# Editing a minibinder against a phage ABA sandwich domain protein

The target is a phage ABA sandwich domain-containing protein from the Rhizobium/Agrobacterium group.

Target sequence: MAISDLILQLQHAKEPSKELDISIGIVMGYKRHVKTVEKEDGSQKERKVVWLYPNNGNESSLPAFTAKLDDAYFLAQSLVPGCVGGVSWDSRGGTARIDDGPYFTATTPALALCIAALSVKHFQQDAESK

Starting binder: MIKVSLKGNKLYVLLVNEKTGKTMYLNAFAKDIKDIEKVLELQKDRLEAEGFGEVFEELKKAVQEEIKKASQ

In silico complex, binder last:
Amino acid sequence: MAISDLILQLQHAKEPSKELDISIGIVMGYKRHVKTVEKEDGSQKERKVVWLYPNNGNESSLPAFTAKLDDAYFLAQSLVPGCVGGVSWDSRGGTARIDDGPYFTATTPALALCIAALSVKHFQQDAESK
Amino acid sequence: MIKVSLKGNKLYVLLVNEKTGKTMYLNAFAKDIKDIEKVLELQKDRLEAEGFGEVFEELKKAVQEEIKKASQ
Repeated sequence: MAISDLILQLQHAKEPSKELDISIGIVMGYKRHVKTVEKEDGSQKERKVVWLYPNNGNESSLPAFTAKLDDAYFLAQSLVPGCVGGVSWDSRGGTARIDDGPYFTATTPALALCIAALSVKHFQQDAESK
Repeated sequence: MIKVSLKGNKLYVLLVNEKTGKTMYLNAFAKDIKDIEKVLELQKDRLEAEGFGEVFEELKKAVQEEIKKASQ
């Protein structure tokens, strides 16, 4: 999925979404792995999806980028290292801005920040695309 | 009403317009805690549009005090 398509989907999202979180994680370079583990009682095996953090390959759960503002903040710092940013919100929705970039609005502050962070990365990729 | 809290490198702001009762939340973040004030300037137009323009300088001072406390 292209980043522009992901941004469009986030702009139209009515609520947080695990499918959108997966798409964002892939943009960040998270790797999806399936492994077999024993349950805590040791009585049976189950398949478990784990994610590998892109910088060091350590196992991680996939962040809830669209649902948790702290995870959206992590996204922003990952895609735009050293950025200064903020979100504002009320009961009607959220607005986010990174550095001196444009304002982005969405249904929630986490969604708005995700859009802002991905938009910066998208512009950076376009500028570097030759 | 203005409530400001700084936790680590994240700023938490609650604004209540006493005339309308309108409530607005703001989070700000930066790698360096001293850059958090820049976020207020980046959000100024939004705050003005929502009816919080006249309290902006008071908010800015409150944030500066929180940053000062956290830095020392």

All structures and binding outcomes here are computed predictions, and none has been measured.

## Step 1: F29I and V39Q

If F29I and V39Q are the only differences from the starting binder, does predicted binding stay the same?

Prediction: No, it falls sharply. Binder F29, on the third strand, lies against target Y73, A76, G85, G86 and L113, while the binder's helical V39 meets G85. The variant has no reliable placement, and either edit could be responsible. The starting binder remains the current lead.

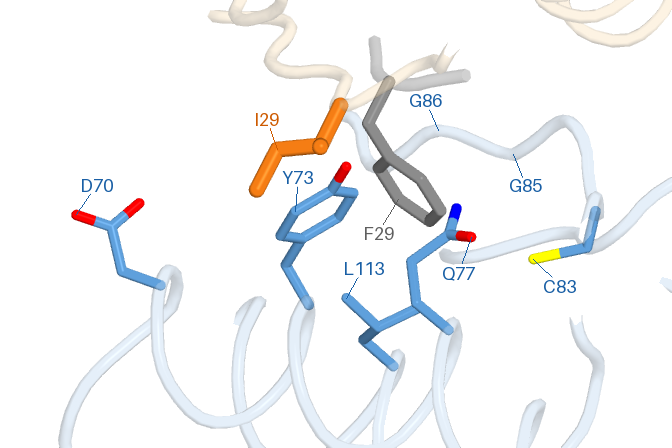
F29I overlaid on the earlier pose near target Y73, G85 and L113, with the old side chain gray, the new orange and target residues blue. Here and below, any dashes link polar atoms that lie close in one sampled model; the discussion ignores those that don't recur across predictions.

## Step 2: F29L and E50D

Is the F29L, E50D variant expected to bind worse than the current lead?

Prediction: No, it is about equivalent, and is not kept. Leucine retains target Y73 and reaches Q77, but loses L113. Binder D50 and R46 gain salt bridges to target R92 and D90 respectively, which may offset the reduced packing.

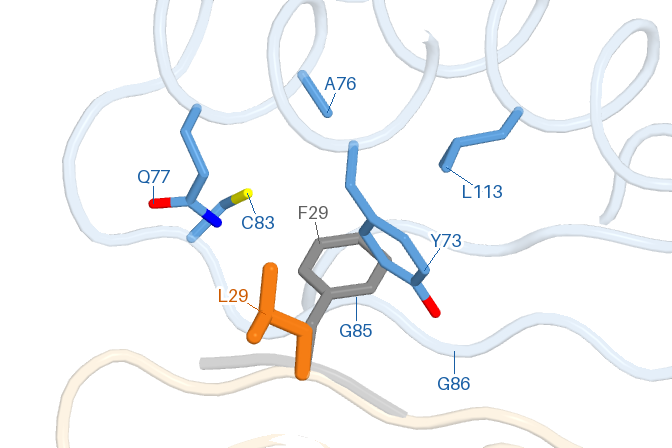
F29L beside target Y73, Q77 and L113.

## Step 3: L26G and K44Q

What do L26G and K44Q do to the modelled strength of the complex?

Prediction: They weaken it. Binder L26 rests on target S88, whereas binder K44 only grazes target Y103. Glycine removes a side chain and may loosen the strand, but the variant's pose is uncertain and neither edit is tested alone.

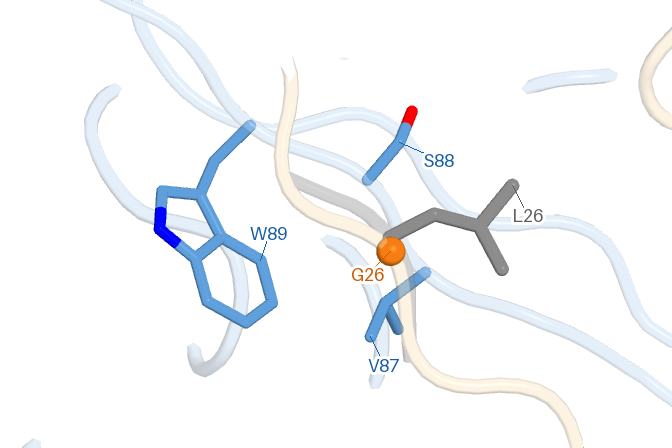
L26G opposite target V87, S88 and W89.

## Step 4: F29E

Does F29E show higher predicted affinity than the current lead?

Prediction: No, much lower, and no dependable pose emerges. The ring it replaces covers a largely nonpolar patch around target Y73 and L113, where burying a negative charge is probably costly.

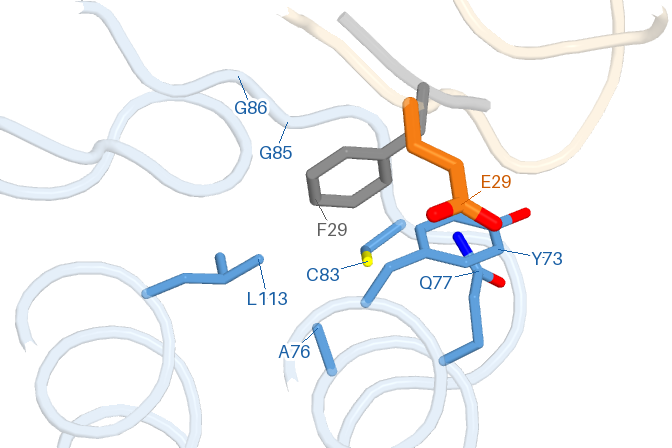
F29E overlaid on the earlier pose near target Y73, A76 and L113.

## Step 5: L26F and Q43A

With only L26F and Q43A changed, does computed binding hold steady?

Prediction: No, it decreases. Binder Q43 hydrogen-bonds to target S88 and the G86 backbone, which alanine's side chain cannot do. Phenylalanine also adds bulk where binder L26 meets S88. Without a trustworthy pose, the cause stays open.

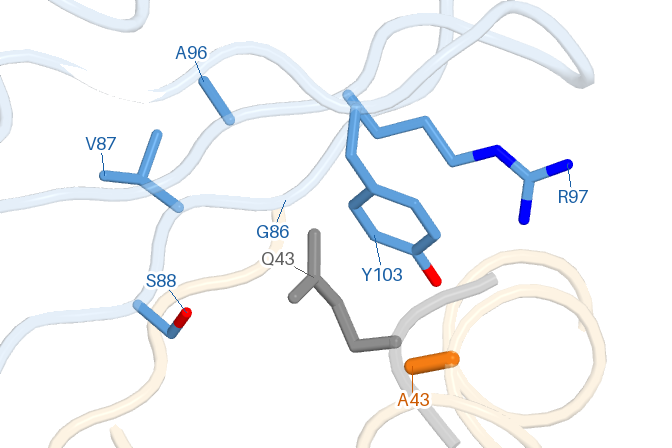
Q43A facing target G86, S88 and Y103.

## Step 6: Y12R

Is Y12R predicted to bind worse than the current lead?

Prediction: No, about equally, so the lead stands. Neither tyrosine nor arginine at this position on the binder's second strand touches the target consistently, which probably explains the tolerance.

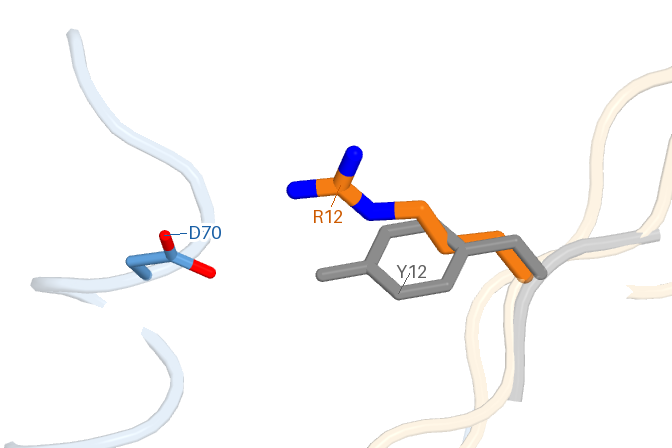
Y12R with target D70.

## Step 7: N27I and R46S

How do N27I and R46S affect the predicted strength of the complex?

Prediction: They weaken it. Isoleucine preserves binder N27's contacts with target L69 and W89 and its backbone bond to V87. Serine loses binder R46's faint contact with target T95, and binder Q43's hydrogen bonds disappear. This hints at a disturbed helix interface, though either edit could cause it.

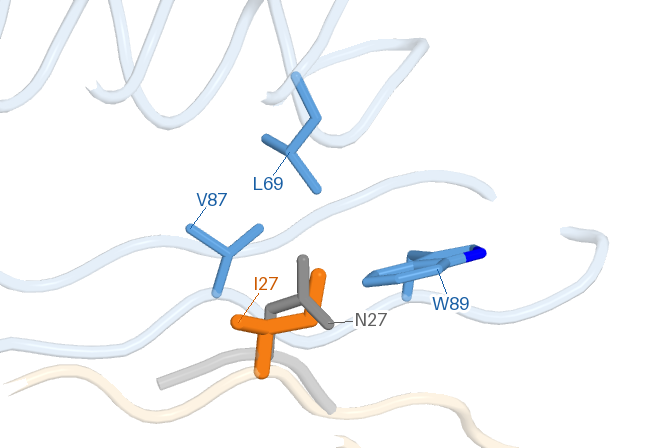
N27I beside target L69, V87 and W89.

## Step 8: R46A

Does R46A enhance computed affinity over the current lead?

Prediction: No, it diminishes it and leaves the pose uncertain. Binder R46 only brushes target S88, T95 and Y103, so its long, charged side chain seems to matter more than those contacts explain.

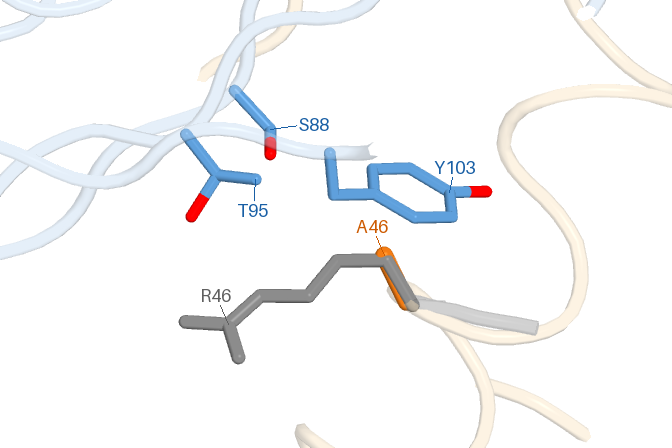
R46A near target S88, T95 and Y103.

## Step 9: N9Y and F29Y

If N9Y and F29Y are the only changes, is binding expected to stay the same?

Prediction: No, it declines. Binder N9, in a loop, lightly touches target Y73. Tyrosine at binder position 29 adds a hydroxyl that may fit poorly near target L113, but the variant cannot be placed reliably, and the bulkier loop could also contribute.

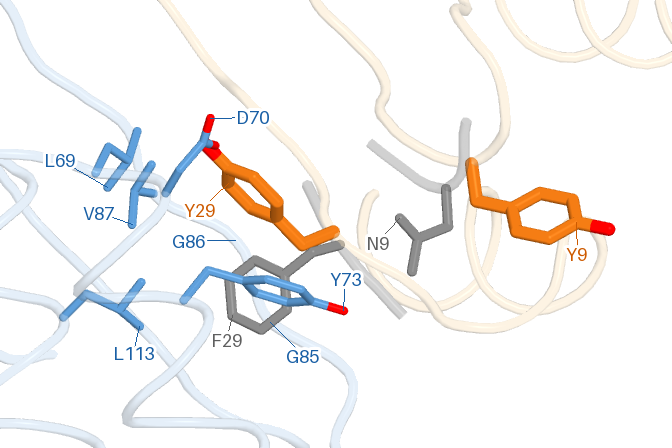
F29Y and N9Y around target D70, Y73 and L113.

## Step 10: F29N and R46N

Is the F29N, R46N variant a worse predicted binder than the current lead?

Prediction: Yes, far worse, with no convincing pose. Short polar side chains replace both the ring against target Y73 and L113 and the arginine near target T95. Both losses plausibly contribute.

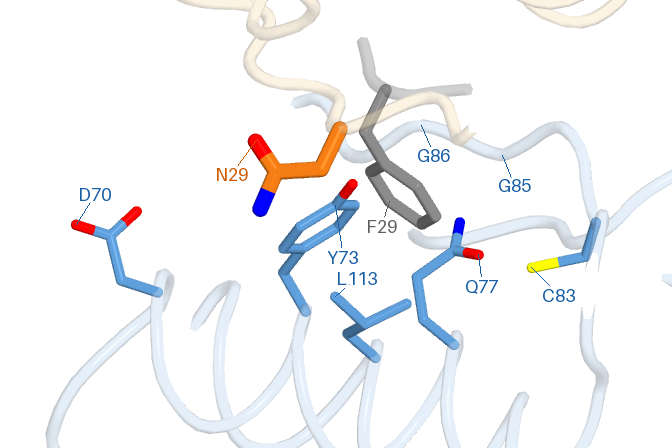
F29N overlaid on the earlier pose near target Y73, G86 and L113.

## Step 11: Y12F and D35E

What do Y12F and D35E do to the computed strength of the complex?

Prediction: Nothing notable, and neither is kept. Binder position 12 still lacks a steady partner, and glutamate at 35 leans on target V84 as aspartate does. Binder R46 comes near the similarly charged target R92 without evident cost.

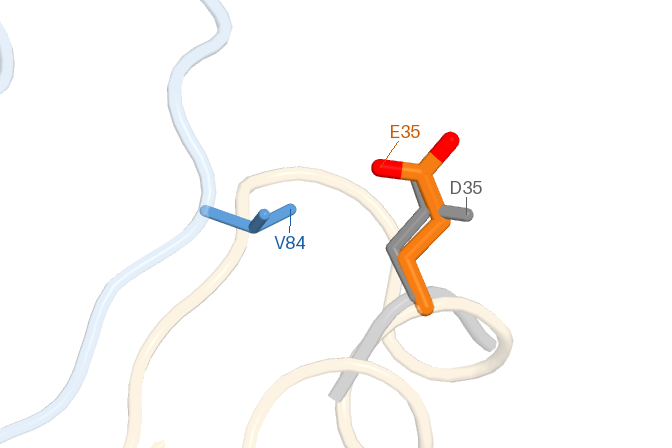
D35E beside target V84.

## Step 12: K10G and N27S

Does the K10G, N27S variant show enhanced modelled affinity?

Prediction: No, it is comparable to the current lead, which stays. Glycine gives up binder K10's salt bridge to target D70 and its contact with Y73. Binder L26 loses its contact with target S88, and binder Q43 its hydrogen bonds. In possible compensation, serine hydrogen-bonds to target Y73 and binder R46 settles against target Y103.

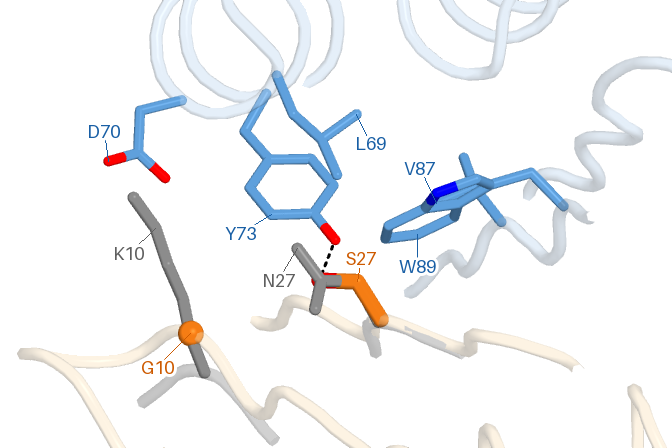
N27S and K10G near target D70, Y73 and W89.

## Step 13: Q43F

If Q43F is the only difference from the current lead, does predicted binding remain the same?

Prediction: No, it increases greatly, and this variant becomes the current lead. Glutamine's hydrogen bonds give way to a ring lying across target G86, V87, S88, A96, R97 and Y103. Binder R46 also sits more firmly against Y103. Lacking a side chain, target G86 probably leaves room for a flat ring, whose broad coverage appears to outweigh the lost bonds.

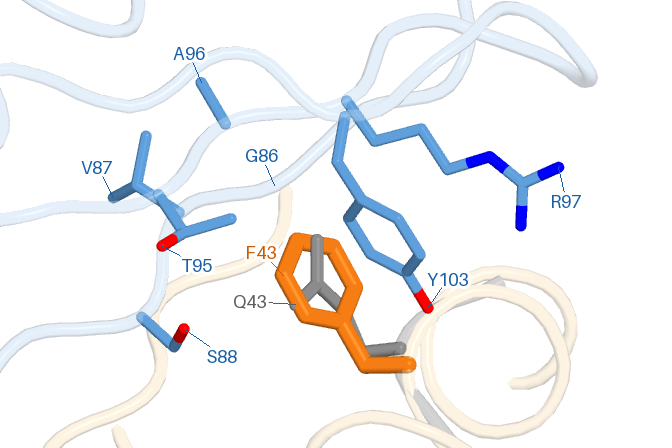
Q43F against target G86, S88, A96, R97 and Y103.

## Step 14: F29M

Is F29M expected to bind worse than the current lead, which now carries Q43F?

Prediction: Yes, it is worse. Methionine keeps target Y73, Q77 and the backbone bond to G85, but loses the ring's packing against C83, G85, G86 and L113. Binder K10 and V39 also lose packing contacts. A flexible chain seems to fill this patch less well.

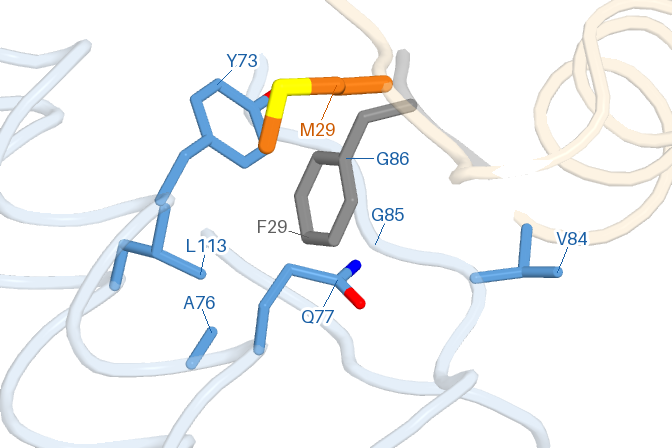
F29M beside target Y73, Q77 and L113.

## Step 15: K10R and V39A

What do K10R and V39A do to the predicted strength of the complex?

Prediction: They strengthen it, and both join the current lead. Arginine keeps lysine's salt bridge to target D70 and its contact with Y73, while alanine only skims target V84 and G85. Binder L42 now meets V84 in place of binder A30 and D35. The smaller side chain may let the helix resettle, but neither edit can be credited alone.

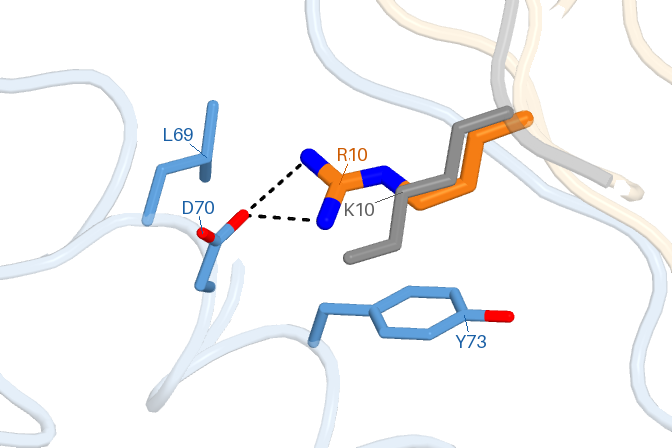
K10R near target L69, D70 and Y73.

## Step 16: N27T and F29S

Does the N27T, F29S variant show greater computed affinity than the current lead?

Prediction: No, it is diminished. Threonine adds hydrogen bonds and packing with target Y73. Serine retains Y73 and the backbone bond to target G85, but loses C83, G86 and L113. The new bonds apparently cannot make up for the missing ring.

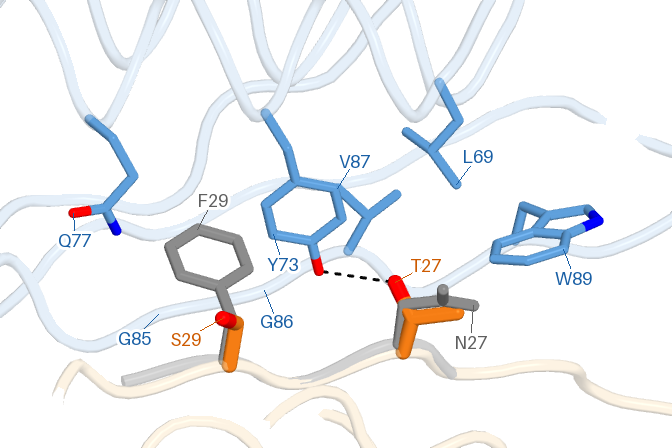
F29S and N27T near target Y73, G85 and W89.

## What does this target want from a binder?

The best design carries K10R, V39A and Q43F, and is predicted to bind far better than the start.

Final sequence: MIKVSLKGNRLYVLLVNEKTGKTMYLNAFAKDIKDIEKALELFKDRLEAEGFGEVFEELKKAVQEEIKKASQ

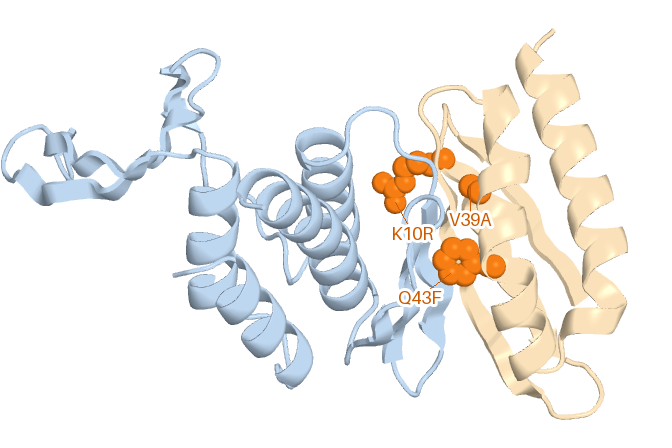
The final complex, with the target pale blue, the binder pale orange and the side chains changed by K10R, V39A and Q43F as orange spheres.

The predictions favor a binder strand whose Y25, N27 and F29 pair through their backbones with target W89, V87 and G85, supported by two phenylalanines. Binder F29 covers the patch around target Y73 and L113, while binder F43 reaches from the helix toward target G86, A96 and Y103.

Around this core, they favor keeping binder R46 near target T95 and Y103, and pairing arginine at binder position 10, opposite target D70, with alanine at 39. Binder L26 and L42 add packing, and position 12 tolerates both substitutions tried.

They disfavor shortening R46 and replacing F29, most clearly with glutamate. Only leucine at 29, accompanied by E50D, holds level. Overall, predicted binding benefits more from aromatic coverage of these two patches than from side-chain hydrogen bonds.